# Editing a minibinder against a Nocardia DUF4913 protein

A tryptophan sits in the helical part of the binding site on this target, a DUF4913 domain-containing protein from Nocardia. The site also takes in several alanines, a group of histidines and a proline-rich N-terminal tail. None of the binders here has been made or tested; their structures and binding effects are predictions.

Target sequence: MTAPAAPKPHFRSVGAFVERWLLPTLAGKRAAAGGGSGRVWCPEWWRHPQVAVRLTALWLTWEAARASGTADAMSTWWLHHADPHLRVLCDADNGPMYRCTTRHHDLPPYPSEPVPPGWFDDE

Starting binder, 77 residues: SEEEEAKAFKEFAEEVYKEFEKELKKKGLEGKLSEEQLFFAFLEFAKEYLKKKGQAEGLDENELAVWAATLFTAANQ

Predicted starting complex, target first:
């Protein structure tokens, strides 16, 4: 089967997508230092691995929704992709950016002892 | 036409997805991945599939990722 033409990205990278479209679109109440209601957003969001990965998924699914041509594609993108990811990412109490009310703060990885050999069938 | 192009795109997406499913079955992963895991696994598979088909010429990794994501969406609509 002959491949169709490659779709042309609207944004060349997740960085362009976030800075030029997502953040201007989101604008909303931000949590104060020390918590409270509202969202938190790290000014150096790309330094959080979970944030970078989930926002990449949002960018790619946004590009696909934009290209699809169906009337409800962007509404579906918000409800199915954007809202669930942002609920996690922007959570001021438990999210990956929760400390970053004014500037970036690294988080250590969750601890793990080595899994014993053979604990899972093939390992 | 626009309608014919969309149909051809969807048919190609379904072809790529069928080959992806064969790889999942070969690896014993059929039915074992979450939707998010399927998405990223498909992206990697589809990028390699496009490279093998000679369709990746002149495209960077971001362009390939967008193409692969669009194929995933088309195959799963």

The binder's helix 1 lays Phe9 and Phe12 against the target's tail. Helix 2 sets Phe39 on target Thr61 and Phe40 on target Ala57. Helix 3 spans the tail and target Trp59 and Leu60, while binder Asp60 and Glu63 form salt bridges with target Arg12.

Each variant is built on the best design so far, called the reference, and compared with it. Edits are always in the binder, and target residues are labelled as such.

## Glu15 to Lys, Glu36 to Asp, Phe39 to Arg

Predicted affinity following these edits turns out about unchanged, so the starting design remains the reference. On helix 2, Asp36 gains a hydrogen bond to target His80 as Glu35 loses its own, possibly an even trade. Arg39 keeps the contact with target Thr61 and adds target His81, while Lys15 finds no lasting partner.

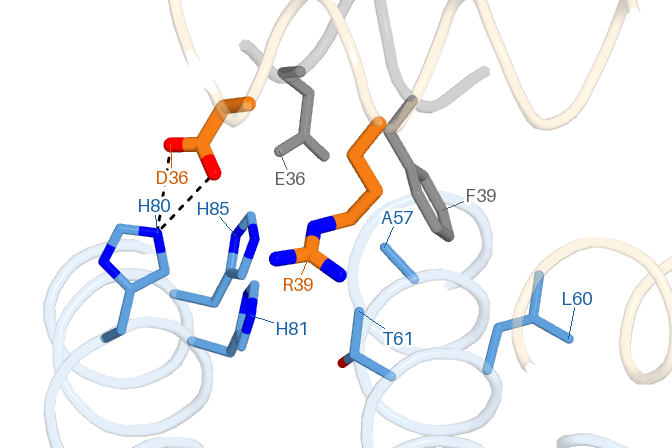
Phe39 to Arg and Glu36 to Asp near target Thr61, His80 and His81, with old side chains gray, new ones orange and target residues blue. These views use one predicted model apiece and draw its polar contacts as dashes; some don't hold up in repeat predictions, and the text doesn't count them.

## Phe39 to Leu, Trp67 to Val, Thr70 to Phe, Gln77 to Thr

In silico, this combination should sharply lower affinity. In the reference, Trp67 and Thr70 of helix 3 both rest on target Pro7. Shrinking one and enlarging the other may spoil that fit, but the variant cannot be placed reliably enough to tell.

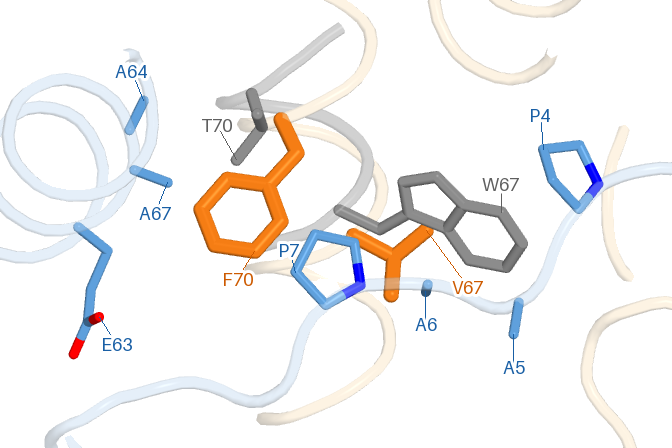
Thr70 to Phe and Trp67 to Val near target Ala6, Pro7 and Ala64.

## Glu35 to Leu, Leu43 to Phe

The sequence containing this helix 2 pair is predicted to bind much more loosely, and its position on the target is uncertain. Leucine cannot make Glu35's hydrogen bond to target His80, and phenylalanine may be too bulky where Leu43 grazes target Leu60.

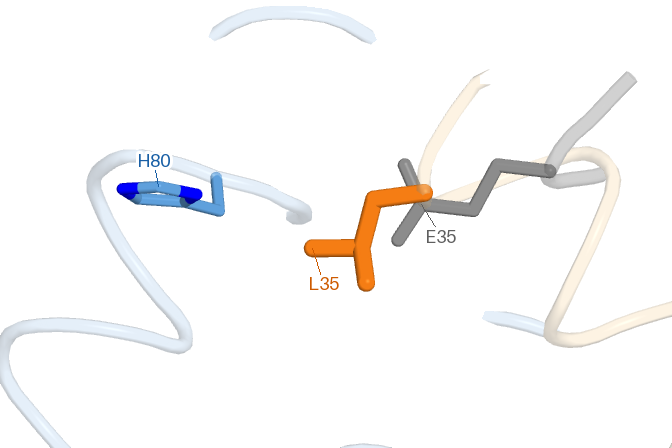
Glu35 to Leu beside target His80.

## Ala69 to Leu

Computed affinity following Ala69 to Leu turns out far lower, with no dependable bound structure. Ala69, on helix 3, sits directly against target Leu60. Its methyl group probably fills the available space, so that a larger side chain would hold the helices apart.

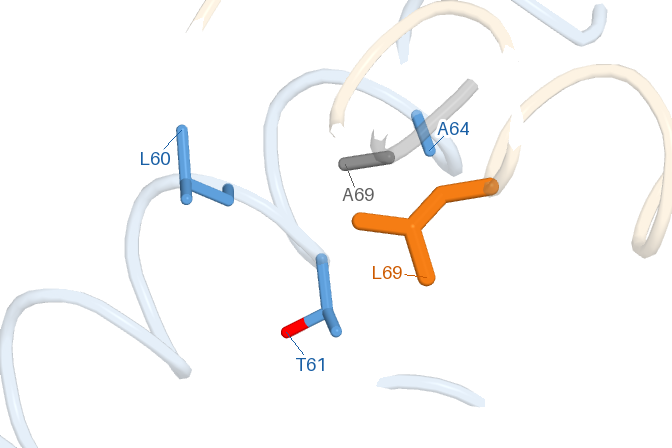
Ala69 to Leu near target Leu60, Thr61 and Ala64.

## Glu35 to Leu, Glu36 to Asp, Gln55 to Met, Leu59 to Met

In silico, these edits should lower affinity. They remove Glu35's hydrogen-bonding group and alter the loop where Gln55 meets target Ala3 and Leu59 brushes target Ala6. No trustworthy complex emerges, so the cause stays open.

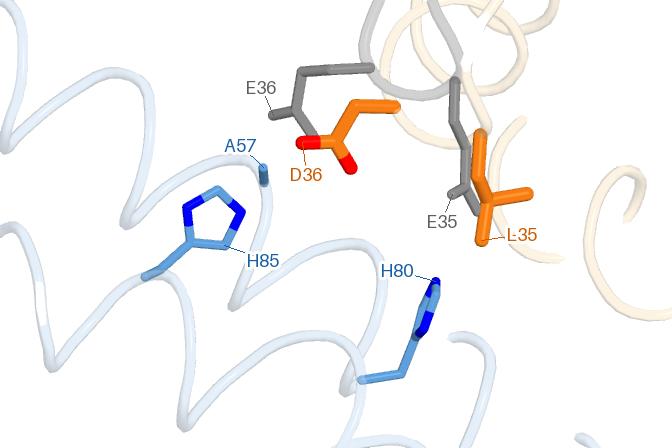
Glu35 to Leu and Glu36 to Asp near target His80 and His85.

## Phe40 to Met, Trp67 to Ile

The sequence containing both edits is expected to bind far more loosely, and its contacts are unresolved. The reference lays Phe40 on target Ala57 and Trp67 on target Ala6 and Pro7. Flat rings may cover these small residues better than flexible or branched chains do, though neither edit is isolated.

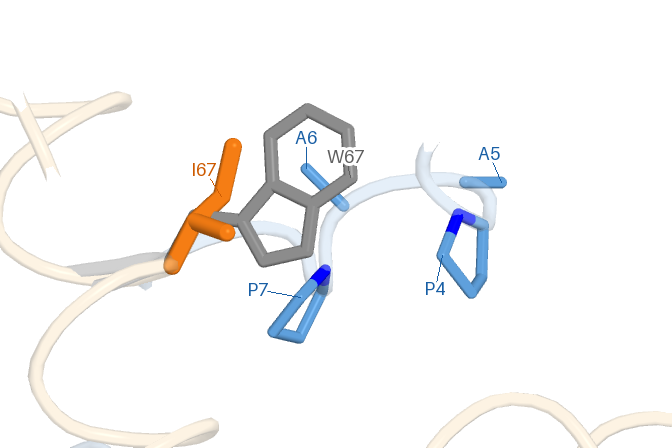
Trp67 to Ile beside target Pro4 through Pro7.

## Trp67 to Phe

Predicted affinity following Trp67 to Phe turns out higher, and this variant becomes the reference. Phe67 keeps tryptophan's contacts with target Ala6 and Pro7, and the binder's Leu59 now settles against that alanine too. Aromatic faces pair well with proline rings, and the smaller ring may keep this pairing while letting the loop come closer.

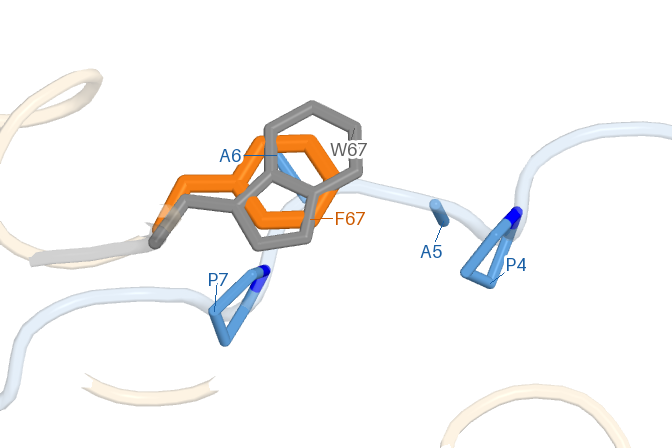
Trp67 to Phe beside target Pro4 through Pro7.

## Glu35 to Gln, Glu63 to Trp

In silico, this pair should lower affinity. The binder's Glu63 lies against target Pro9 in the current reference. Trp63 additionally reaches target Ala6 and Lys8 and hydrogen-bonds to the backbone of target Pro7, but Gln35 loses hold of target His80. Added contacts in one place do not guarantee a net gain.

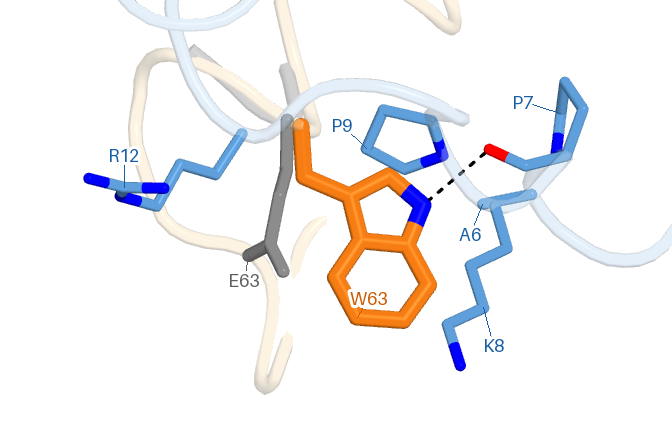
Glu63 to Trp near target Ala6, Pro7, Lys8 and Pro9.

## Phe12 to Trp, Phe40 to Tyr, Glu63 to Asp, Val66 to Leu

The sequence containing these edits is predicted to bind much more loosely, without a credible docked arrangement. Each looks conservative, yet Phe12, Phe40 and Val66 all grow where they already meet the target. Crowding is plausible, for instance where Val66 fits among target Pro9, Trp59 and Glu63.

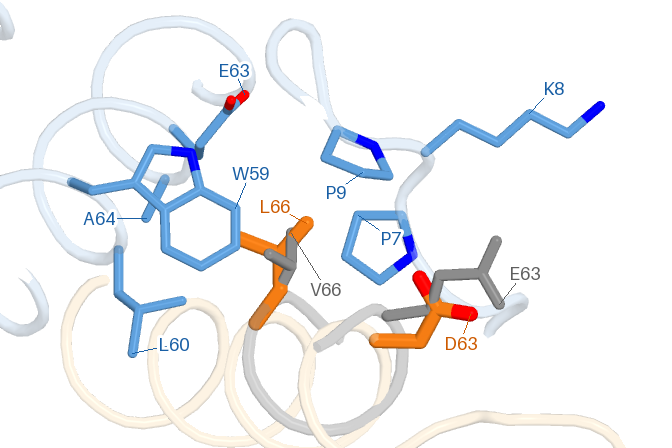
Val66 to Leu and Glu63 to Asp near target Pro9, Trp59 and Glu63.

## Glu36 to Lys, Phe39 to Arg, Gln55 to His, Leu59 to Phe

Modelled affinity following this set turns out far lower, and the new contacts cannot be read. Helix 2 gains positive charge, while rings replace the loop side chains on target Ala3 and Ala6. Arg39 appears earlier without a net penalty, which suggests that the other edits or their combination are responsible.

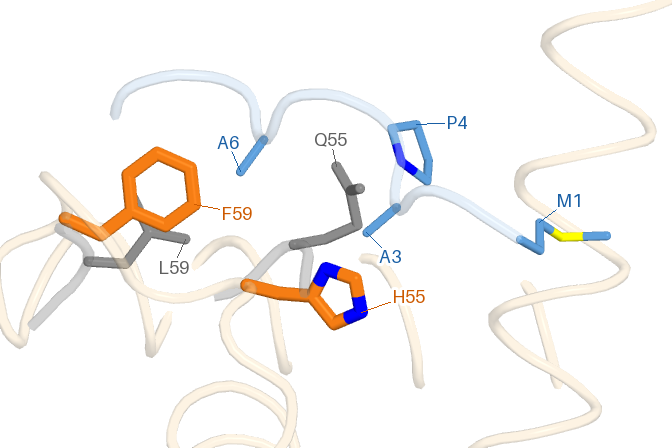
Gln55 to His and Leu59 to Phe near target Ala3 and Ala6.

## Glu36 to Gly, Asp60 to Asn, Glu63 to Asp

In silico, these edits should greatly lower affinity. Glycine may loosen helix 2, and the other edits neutralize or shorten acidic side chains near target Arg12 and Pro9. Both explanations are tentative, since Asp60 only skims that arginine in the reference and the variant has no reliable placement.

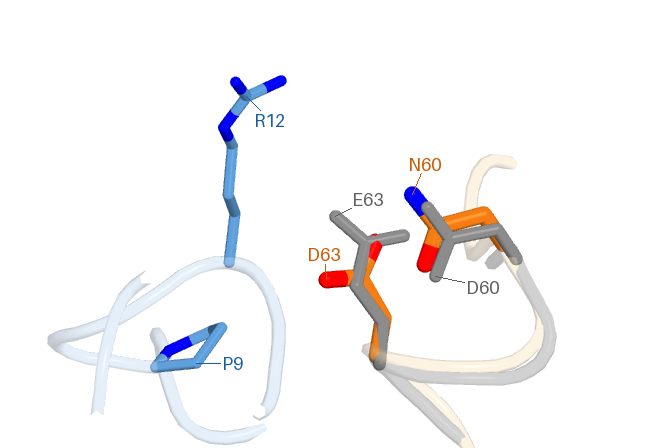
Glu63 to Asp and Asp60 to Asn near target Pro9 and Arg12.

## Glu35 to Leu

The sequence containing Glu35 to Leu alone is predicted to bind more loosely. Glutamate both rests on target His80 and hydrogen-bonds to it, whereas leucine merely brushes target His81. In this setting, that loss apparently outweighs Phe39's new contacts with target Ala57 and Leu60.

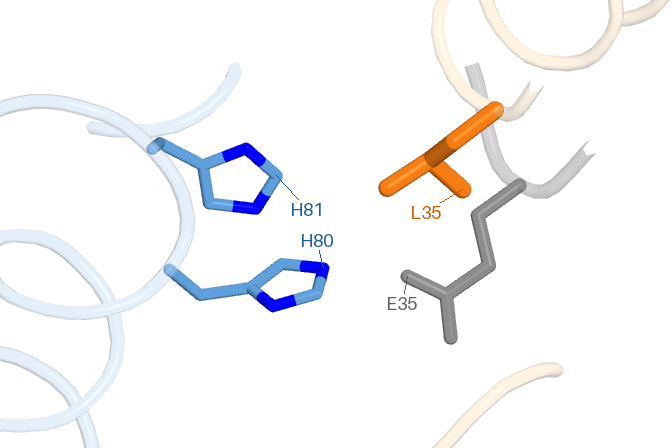
Glu35 to Leu near target His80 and His81.

## Gln55 to Asp, Thr70 to His

Computed affinity following this pair turns out essentially unchanged, and the reference stays. Asp55 and His70 keep their predecessors' partners, target Ala3 and Pro7 respectively. Elsewhere, Phe9 gains target Pro7 while Glu35 loses its hydrogen bond, shifts that may cancel.

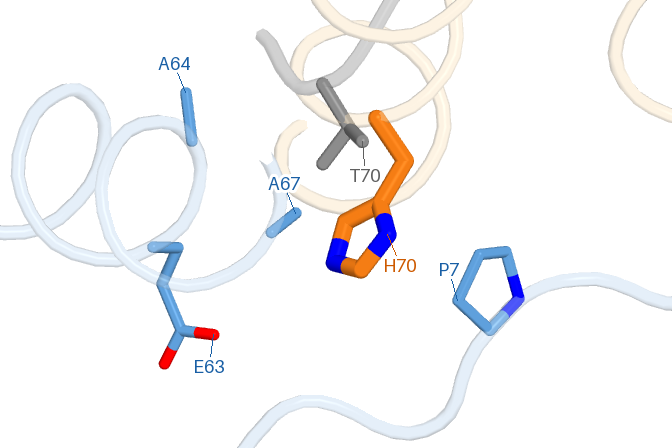
Thr70 to His near target Pro7, Glu63 and Ala64.

## Phe9 to Met, Thr70 to His, Thr73 to Leu

In silico, these edits should raise affinity, and all carry forward. Met9 spans target Pro4 and Pro7, where phenylalanine meets only the first. His70 keeps target Pro7 and adds target Glu63 and Ala64. Leu73 replaces a marginal threonine contact with nonpolar packing against target Ala64 and Ala65. Because His70 brings no net gain in the previous variant, its new companions probably contribute.

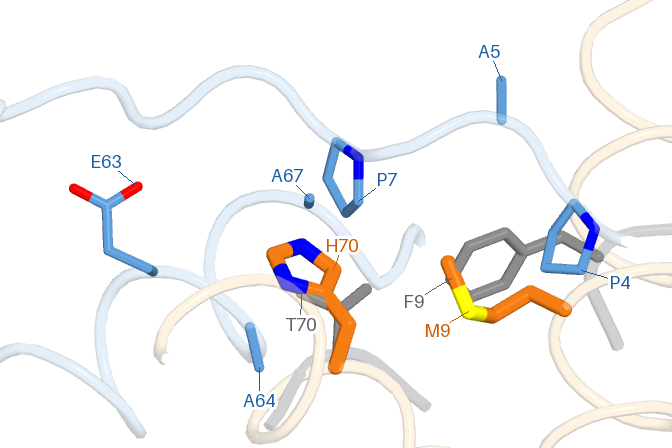
Thr70 to His and Phe9 to Met near target Pro4, Pro7 and Ala64.

## Ala8 to Ile, Met9 to Leu, Glu11 to Arg

The sequence containing these helix 1 edits is predicted to bind more tightly and becomes the reference. The larger Ile8 keeps target Pro4 and extends to target Thr2. However, Leu9 gives up target Pro7, and Arg11, like glutamate, hardly reaches target Met1. The contacts do not clearly explain the gain.

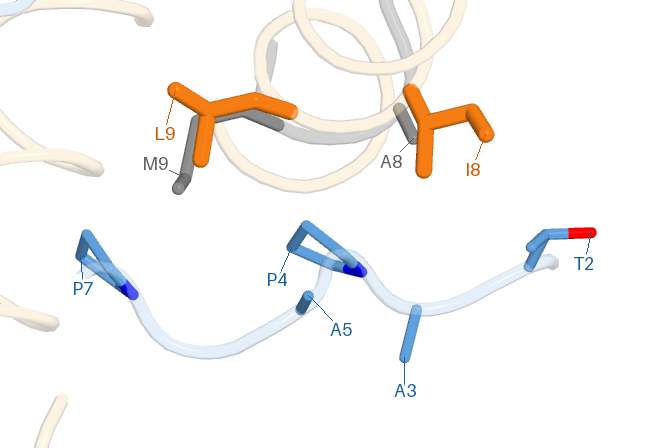
Ala8 to Ile and Met9 to Leu near target Thr2, Pro4 and Pro7.

## Glu35 to Lys, Phe67 to Lys, Leu73 to Gln

Predicted affinity following these edits turns out far lower, leaving no convincing complex. In the reference, Phe67 covers target Pro4, Ala6 and Pro7, and Leu73 covers target Ala64 and Ala65. Polar replacements probably suit these nonpolar patches poorly, and the charge reversal beside target His80 may add to the cost.

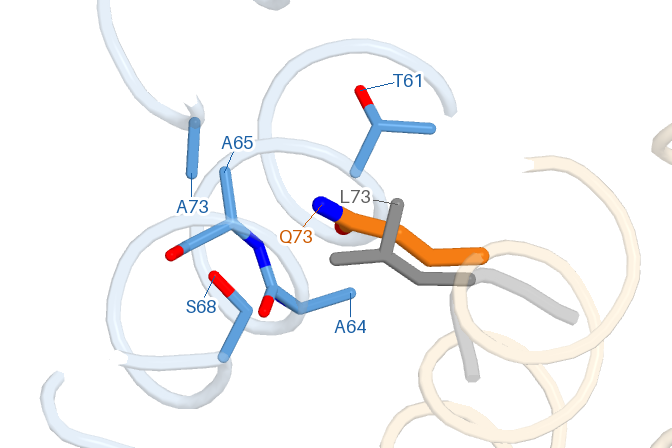
Leu73 to Gln near target Ala64, Ala65 and Ser68.

## Leu9 to Met, Glu35 to Leu, Glu44 to Ser, Ala65 to Gly

In silico, this combination should raise affinity, making it the new reference. Met9 regains target Pro7, and Leu35 trades glutamate's hydrogen bond for packing against target His80 and His81. Position 44 has no stable partner before or after. Gly65 nearly lets go of target Leu60, which Phe39 and Leu43 now engage.

Leu35 is unfavorable as a lone edit in an earlier reference, so its fit seems to depend on its surroundings. Removing the methyl group at position 65 might let helix 2 settle differently, but no variant isolates this.

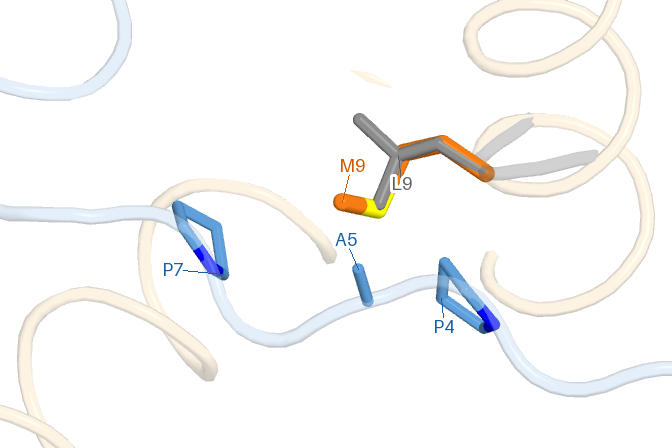
Leu9 to Met near target Pro4, Ala5 and Pro7.

## Glu36 to Ala, Ala68 to Ile

The sequence containing this pair is expected to bind more tightly, and both edits are kept. Glu36 lies against target His85, whereas Ala36 only grazes the histidines. Phe40 gains target Arg54 and His85, perhaps using the vacated room, although Ile8 and the binder's Glu63 lose some contact with the tail. Ile68 makes no persistent target contact, so any contribution from it is probably indirect.

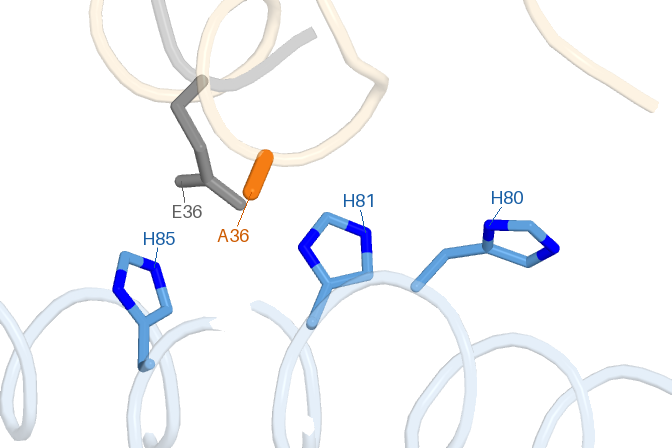
Glu36 to Ala near target His80, His81 and His85.

## The resulting design

This last variant is the best overall, with far stronger predicted binding than the start. It carries Ala8 to Ile, Phe9 to Met, Glu11 to Arg, Glu35 to Leu, Glu36 to Ala, Glu44 to Ser, Ala65 to Gly, Trp67 to Phe, Ala68 to Ile, Thr70 to His and Thr73 to Leu. Its interface is modelled with confidence.

Final sequence: SEEEEAKIMKRFAEEVYKEFEKELKKKGLEGKLSLAQLFFAFLSFAKEYLKKKGQAEGLDENELGVFIAHLFLAANQ

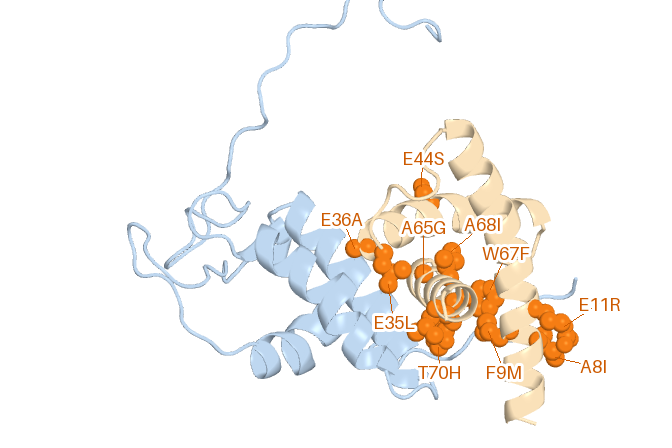
The whole final complex, with the target pale blue, the binder pale orange and side chains that differ from the start as orange spheres.

## What this target wants from a binder

The predictions favor nonpolar cover for the target's tail, supplied by Ile8, Met9, Phe12, Leu59 and Phe67. Only Phe67 has its benefit shown in isolation. Val66 and His70 link the tail to the target's helical surface.

On that surface, the predictions favor aromatic Phe39 and Phe40 around target Ala57, a small Ala69 against target Leu60, and aliphatic Leu73 over target Ala64 and Ala65. Beside target His80, position 35 can use a hydrogen-bonding glutamate or, with suitable accompanying edits, leucine. Polar Gln55 and Asn62 add hydrogen bonds to the target's backbone, and Gln77 bonds to target Ser68.

The predictions disfavor bulk at position 69. Less certainly, because the evidence comes from combined edits, they also argue against losing the ring at position 67, enlarging positions 12, 40 and 66 together, and putting polar side chains in place of the nonpolar ones that cover the target's prolines and alanines.